# Side-chain changes in a minibinder against a Bosea primase/polymerase protein

The target is a DNA primase/polymerase bifunctional N-terminal domain-containing protein from an unclassified Bosea.

Target sequence: MTVLDHALDLALRGWPVFPANPAQKPDPFSKAPHLPKASAPGEKDGGHWLASADPGVIRGWWRRWPRALIGFPTGLRTQCVVIDLDPKDVPVEAMLAALTRFCGRLRYEDPETGEIVEPAFAFTQSGGLHLYFAWPTEAEFAEMERNLQRVGGIFKPTIGSPTDVFRRFLKAGEVGPELAHIDVRGEGGYVIAPPSVMVDGKAYSWAIPRGEILPPLPRRLRGVITGEFLTEAERQSRRAAARSQQRRGSSTEIADRRVKAAVDAAIGRALDMARTAAPGSRNRGVYDAAVWLGRIVRGGFLGRAEAESMLFANLPAGVPPTEPKIKHTISNGLDAPVPAFSPAELGPGRAA

Starting 85-residue minibinder: MDKKIEALNLSKNEGPYQKKLIVTKKEDGRYDIELYDQSKEDPKKMYLSFSVDNLVKVDIIVELLIFAAVFNLPKEKIEKVIAQL

Modelled complex:
């Protein structure tokens, strides 16, 4: 079969193709579409966006450019995502070994039927690999959205064509250099399909031809691509930021410290009131302390459960935590219908 | 029946043994890969050092490529084996 015959076969299966320039580097148009450029960046009126599945159009292109490469758009139009292993720093076999160690086997096995779905697998003209996976289903996009909400990431209802997708993990030292230079070809991207031949005779070839059905991206690889899978450094940074926000209100650090000091002083006075209640007035002392702490709770400065624990820990002498009705006294005080505490209410200390 | 696709003599005279790689395509379309240490003095003596069985095509291709890297095999030999799968 000729290169044209293969282009026509892809088109017969419903996948658009385009003619690409077979010139080898350093030619600036190496592997570029022979078709007019888009009118502006982001427009879909040129280049690989002009791919066609019409056999008459395709035959016309190969008459004009008999040595054209088969340009194969990736993403929704061809229902695929292609993982591009480009050996720059390490051999491609080491890249593949590290990838499969990271994400497991590349095939999908149906857990109910045991049926196996294999990726398409191509050798590139430059000694790399192209691995073809299915475009995500609606259910998979829904799962991505849920996962990204859980980790605080940004959901995009597509997979694009990012380069060097393990970069965050490489910079964090969480994966080795064998995972460098792994690119994704998704929406807005393209690959050159076998059996295309460059002008210097270097060729693309199938190890496993593109079938009708492709497996999903391995889940851990999808997680790296989409942001569903955070580095350990990112997880630690998010935990630290969350703890800092819990301990601090908004705005200036000095103002926050003054408010905290005022709140701590008010709490201390209330607890002293409970601890030092005179014999014969112990229930009242505990009640009055609980009323004060209830104001601090309603002001947003103290948790109600925390306030209750503080009062139990600071009961007056002769009042055990198991004293009948002490919980009722505390509860009534905490819930007393009095105005919320404002830090501006602190005046000079009063003798107990 | 089962078909032995390739037996690779992994060159390098590192002593009394040489490595021999055998890929078998089974009747059910699955593949086995076996690595032997074969005695140079008595080639009938072969000792299994590694095996994986019941592989589908993508799995055997991945294993073959990894073996190529580990044993510094010529890519052309491995690509010829892959083409026969």
């Amino acid at each position: 079969m000729t290169v044209l015959d293969h282009a026509l076969d892809l088109a017969l299966r419903g996948w658009p193709v385009f003619p690409a320039n077979p010139a080898q580097k350093p030619d600036p148009f190496s592997k570029a579409p022979h078709l007019p450029k888009a009118s502006a960046p982001g427009e879909k009126d040129g280049g690989h966006w002009l791919a066609s599945a019409d056999p008459g159009v395709i035959r016309g292109w190969w008459r004009r450019w008999p040595r054209a490469l088969i340009g194969f758009p990736t993403g929704l139009r061809t229902q695929c995502v292609v993982i591009d292993l480009d050996p720059k720093d390490v051999p491609v076999e080491a890249m593949l070994a590290a990838l499969t160690r990271f994400c497991g086997r590349l095939r999908y096995e149906d857990p109910e039927t045991g049926e196996i779905v294999e990726p398409a697998f191509a050798f590139t003209q430059s000694g790399g690999l192209h691995l073809y996976f299915a475009w995500p289903t609606e259910a998979e996009f829904a799962e991505m959205e849920r996962n990204l909400q859980r980790v605080g990431g940004i959901f995009k209802p597509t997979i694009g064509s990012p380069t060097d997708v393990f970069r965050r993990f490489l910079k964090a030292g969480e994966v080795g250099p064998e995972l460098a230079h792994i690119d994704v070809r998704g929406e807005g991207g393209y690959v050159i399909a076998p059996p295309s031949v460059m002008v210097d005779g270097k060729a693309y070839s199938w190890a496993i031809p593109r079938g009708e059905i492709l497996p999903p991206l391995p889940r851990r690889l999808r997680g790296v691509i989409t942001g569903e899978f955070l580095t350990e450094a990112e997880r630690q940074s998010r935990r630290a930021a969350a703890r800092s926000q819990q301990r601090r209100g908004s705005s200036t650090e000095i103002a926050d410290r003054r408010v905290k000091a005022a709140v701590d002083a008010a709490i201390g006075r209330a607890l002293d009131m409970a601890r030092t209640a005179a014999p014969g007035s112990r229930n009242r002392g505990v009640y009055d302390a609980a009323v004060w702490l209830g104001r601090i709770v309603r002001g947003g400065f103290l948790g109600r459960a925390e306030a209750e624990s503080m009062l139990f820990a600071n009961l007056p002498a002769g009042v055990p935590p198991t004293e009948p009705k002490i919980k009722h006294t505390i509860s009534n005080g905490l819930d007393a219908p009095v105005p919320a505490f404002s830090p501006a209410e602190l005046g000079p200390g009063r003798a107990a | 029946m089962d078909k032995k696709i390739e037996a690779l003599n992994l060159s390098k005279n590192e002593g009394p043994y040489q490595k021999k790689l055998i890929v078998t395509k089974k009747e059910d379309g699955r593949y086995d890969i076996e690595l032997y240490d074969q005695s140079k003095e008595d080639p009938k003596k072969m000792y299994l050092s590694f095996s994986v069985d019941n592989l589908v095509k993508v799995d055997i291709i991945v294993e073959l490529l990894i073996f190529a890297a580990v044993f510094n095999l010529p890519k052309e030999k491995i690509e010829k084996v892959i083409a026969q799968l």

The target site has a hydrophobic floor, including L96, F121, F123 and I208, bordered by charged E93, R105, R107 and E118. The binder covers it mainly with its first helix, helped by the preceding loop and the second helix. All structures and binding outcomes here are computed, not measured.

## D53E, V56T and E79L

With D53E, V56T and E79L, predicted affinity stays about the same. In the binder's loop, T56 keeps valine's contacts with target R107 and I116 and hydrogen-bonds to E118. On the second helix, L79 rests against target F123, which glutamate only grazed. Strand position 53 makes no steady contact. Binder D59 and I82 lose packing against target R105 and A207, respectively, perhaps offsetting any gain. The starting design remains the current lead.

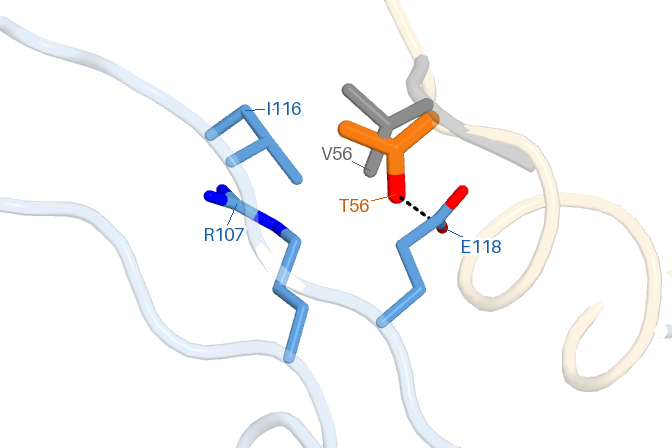
V56T beside target R107, I116 and E118, with the old side chain gray, the new one orange and target residues blue. In every panel, a dashed line is a polar contact in that particular model; the text follows the consensus of the predictions, so the two can differ.

## D59H, L65Q and K75M

Assuming the binder acquires D59H, L65Q and K75M, the complex is expected to be far less stable, and no reliable pose emerges. In the lead, D59 forms salt bridges with target R105 and R107, K75 pairs with target E93, and L65 sits on the hydrophobic floor. Removing both charges while making a greasy contact polar could hurt in all three places.

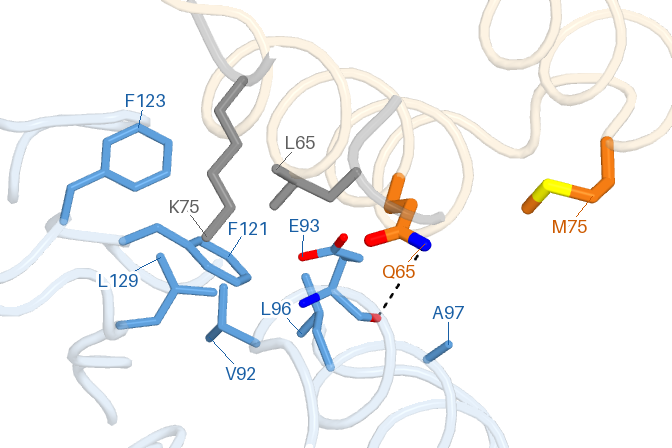
L65Q and K75M near target E93, L96, F121 and F123.

## K57R, V62E and E79M

Modeled next are K57R, V62E and E79M, which appear to impair binding. On the first helix, R57 adds a hydrogen bond to the backbone of target A207, while E62 leaves target L96 and forms a salt bridge with R105. Binder M79 meets target F123. However, the pose shifts, and binder V58, L65 and I82 all lose hydrophobic contacts. The new polar bonds apparently do not repay that loss.

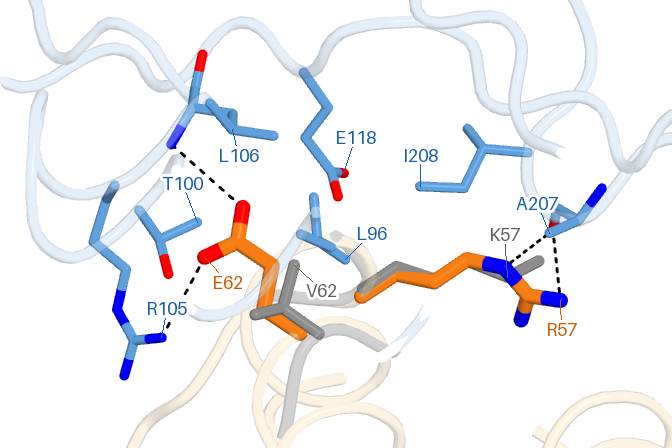
V62E and K57R with target L96, R105, E118 and A207.

## V56T, F67L and A69Y

In the event of V56T, F67L and A69Y, affinity is predicted to increase. On the first helix, A69 touches only target E93, whereas the larger tyrosine also reaches P91 and A94. Binder T56 again hydrogen-bonds to target E118, and position 67 has no lasting contact before or after. The ring's broader coverage is a plausible cause, though it is not tested alone. All three changes pass into the current lead.

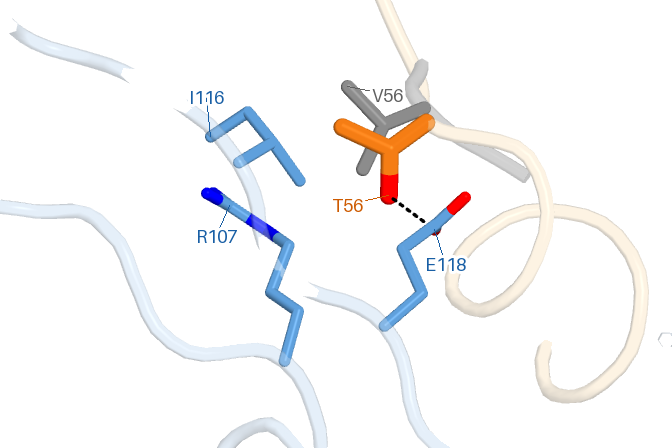
V56T beside target R107, I116 and E118, with the old binder overlaid on the new pose.

## Y36W, P74K and E79L

Once the binder acquires Y36W, P74K and E79L, the modeled complex is more stable. Strand position 36 and loop position 74 make no steady target contact. Neither does E79 in this lead, but L79 lies against target F123, a suitable partner for a nonpolar side chain. The pose shifts, and binder T56 leaves target I116. Since E79L also appeared in a neutral variant, its value may depend on its companions. This variant becomes the current lead.

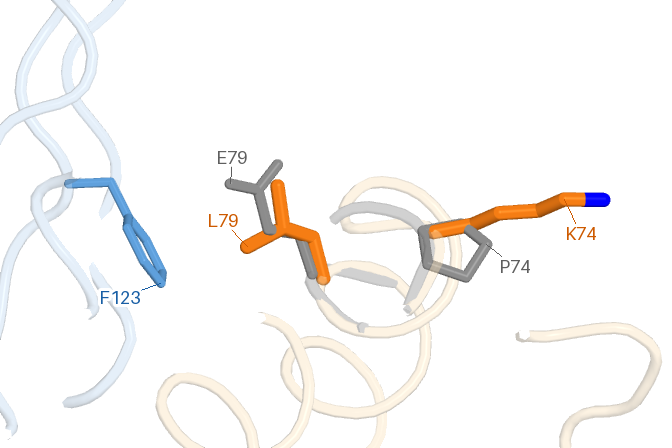
E79L and P74K, shown with target F123.

## I33V, T56V and Y69A

Modeling I33V, T56V and Y69A suggests greatly impaired binding. The binder adopts a different pose: A69 loses the tyrosine's contacts with target P91, E93 and A94, and V56 leaves target R107 and just brushes R101. Strand position 33 has no steady contact in either pose. The two reversions are natural suspects, but an effect of I33V on the fold cannot be excluded.

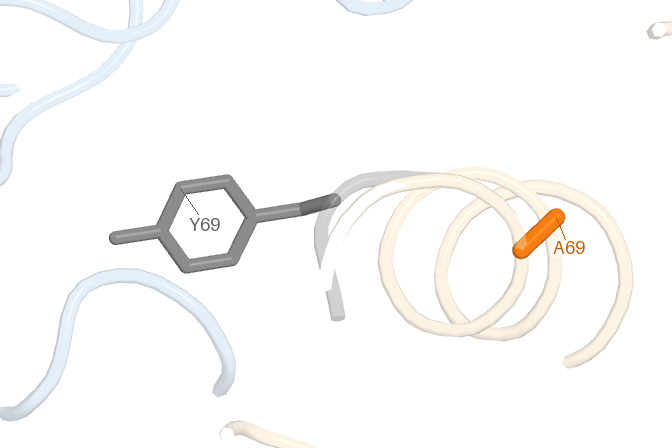
Y69A, with no target residue near enough to draw.

## D59I, I66L and K75A

With D59I, I66L and K75A, predicted affinity falls sharply, and the binder cannot be placed with confidence. The nonpolar replacements at 59 and 75 cannot form salt bridges to target R105, R107 or E93. I66L also reshapes the first-helix side chain that meets target A97, although the lost charges seem the larger disturbance.

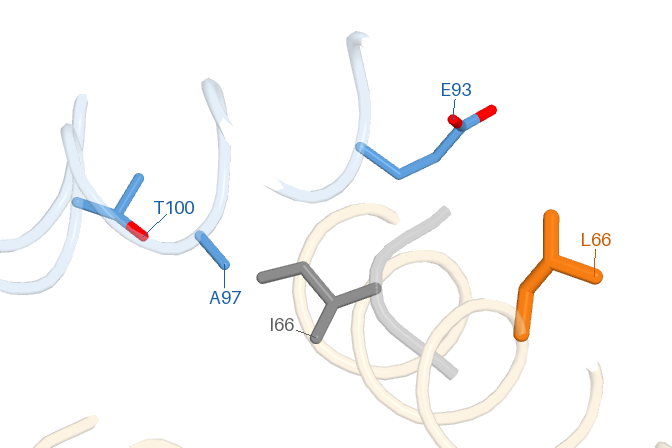
I66L overlaid on the lead's pose, near target E93, A97 and T100.

## V58E, I61A and K75E

Given V58E, I61A and K75E, the complex is expected to be much less stable. No dependable pose results, so any explanation rests on the lead. There, binder V58 nestles among target L106, R107, E118, P119 and I208, and binder I61 covers target F121, A207 and I208. Alanine would cover less, while the new glutamates would face like charges at target E118 and E93.

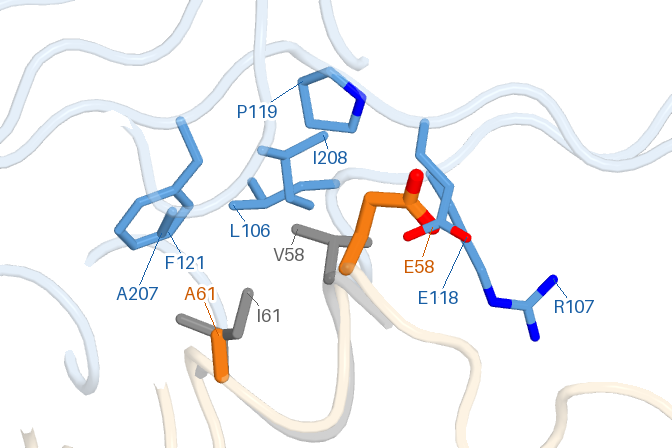
V58E and I61A overlaid on the lead's pose, near target L106, E118, F121 and I208.

## V58I, V62M and I66L

Modeled in this case are V58I, V62M and I66L, which appear to weaken binding severely. Binder I58 trades target L106 for F121, M62 extends to target T100, and L66 scarcely reaches target A97. As the pose shifts, binder L65 loses target L96 and F121. Hydrophobicity alone seems insufficient: the extra bulk may lift the helix off the floor.

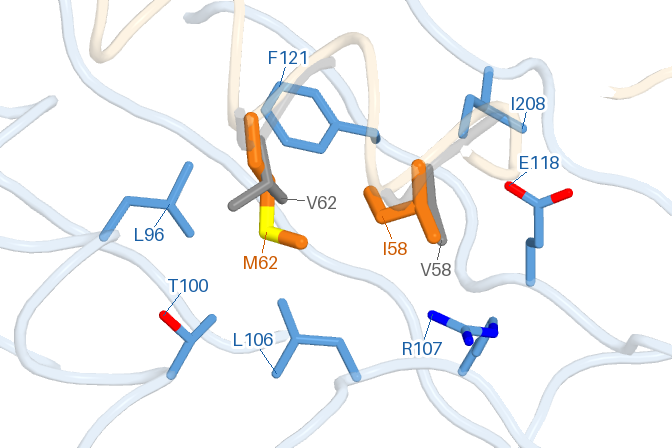
V58I and V62M among target L96, T100, L106 and F121.

## D59V, V62A and I66V

In the event of D59V, V62A and I66V, computed affinity drops steeply and the pose is uncertain. Valine cannot replace aspartate's pairing with target R105 and R107, and the shorter side chains at 62 and 66 probably leave gaps over target L96 and A97.

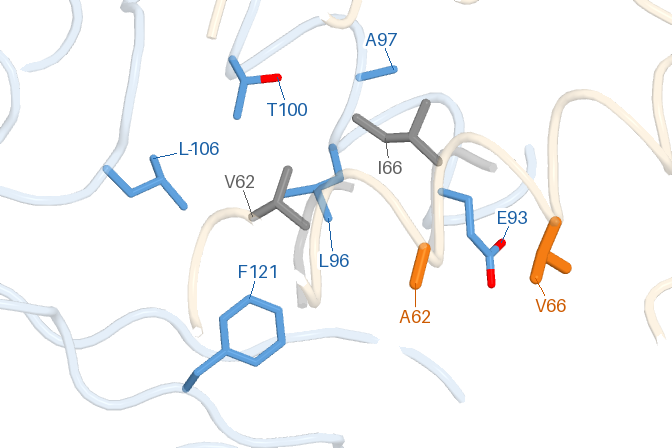
I66V and V62A overlaid on the lead's pose, near target L96, A97 and T100.

## D59E, L65F and K75H

If the binder takes on D59E, L65F and K75H, the complex is predicted to be far less stable, with no trustworthy pose to show why. Glutamate keeps the charge facing the target arginines but adds length, phenylalanine may crowd the floor, and mostly neutral histidine is a poorer partner for target E93.

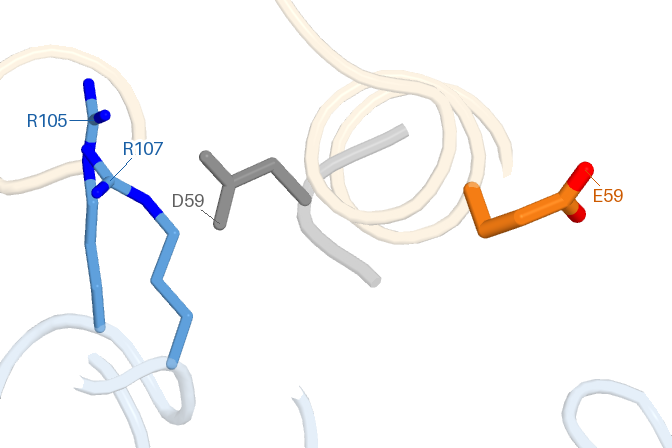
D59E overlaid on the lead's pose, beside target R105 and R107.

## V58W, D59Y and I61M

When V58W, D59Y and I61M are modeled, binding appears greatly impaired and placement is unreliable. Tryptophan probably overfills valine's niche by target L106 and P119, tyrosine forfeits the salt bridges, and flexible methionine may fit target F121 less snugly than isoleucine.

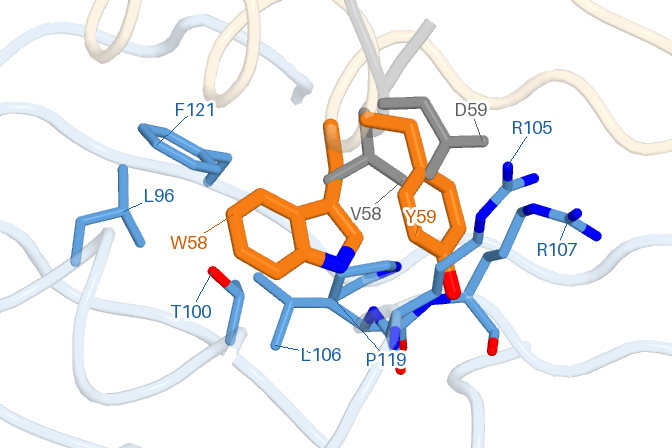
V58W and D59Y overlaid on the lead's pose, near target R105, L106, R107 and P119.

## E41A, V52A and T56V

With E41A, V52A and T56V, affinity is expected to decrease greatly. The pose is different, and binder position 56 moves from target R107 to R101. Loop position 41 and strand position 52 lack steady contacts, so the contacts explain little. Both variants that remove T56 from this lead change pose, hinting that threonine matters here, although the starting design tolerates valine.

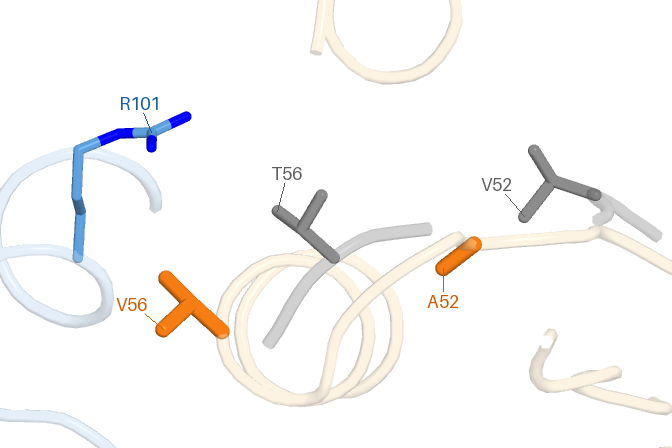
T56V and V52A, shown with target R101.

## L65Y, Y69N and L79I

Assuming L65Y, Y69N and L79I, the modeled complex is less stable. Binder Y65 gains target E93 and L129 but loses F121, the smaller N69 loses target P91, and I79 retains target F123. The pose shifts, separating binder I61 from target A207 and binder V62 from target L96. A poorer fit to the floor may be responsible.

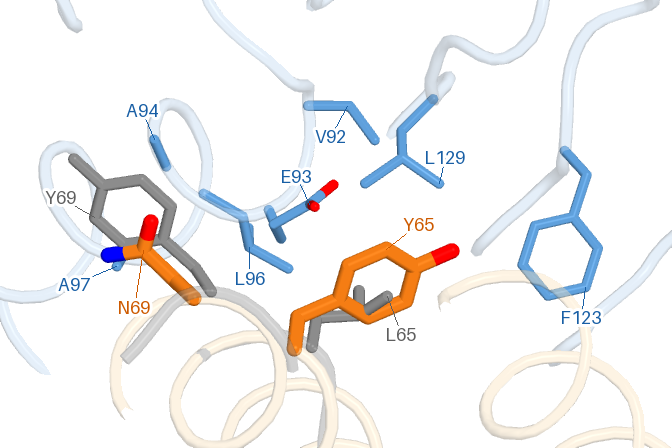
L65Y and Y69N near target E93, A94, L96, F123 and L129.

## The final design

The best design combines Y36W, V56T, F67L, A69Y, P74K and E79L. It has a confidently modeled interface and is predicted to bind far better than the start.

Final sequence: MDKKIEALNLSKNEGPYQKKLIVTKKEDGRYDIELWDQSKEDPKKMYLSFSVDNLTKVDIIVELLILAYVFNLKKEKILKVIAQL

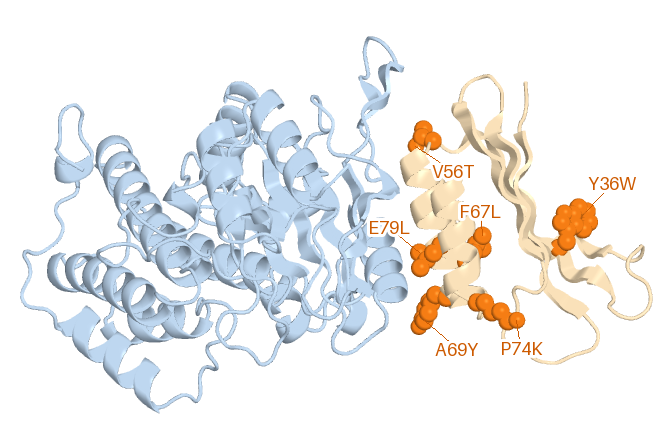
The final complex, with the target pale blue, the binder pale orange and changed side chains as orange spheres.

## What this target wants

The predictions favor a helix with closely fitted aliphatic side chains, V58, I61, V62, L65 and I66, over the hydrophobic floor. They also favor flanking charges: binder D59 against target R105 and R107, and binder K75 against target E93. At the edges, the preferred design has threonine at 56 by target R107, tyrosine at 69 reaching target P91, and leucine at 79 on target F123.

Because the changes come in groups, these individual roles are inferences. The predictions disfavor combinations that remove the salt bridges, put polar groups on the central helix face, or enlarge or trim its side chains, even when the replacements remain hydrophobic.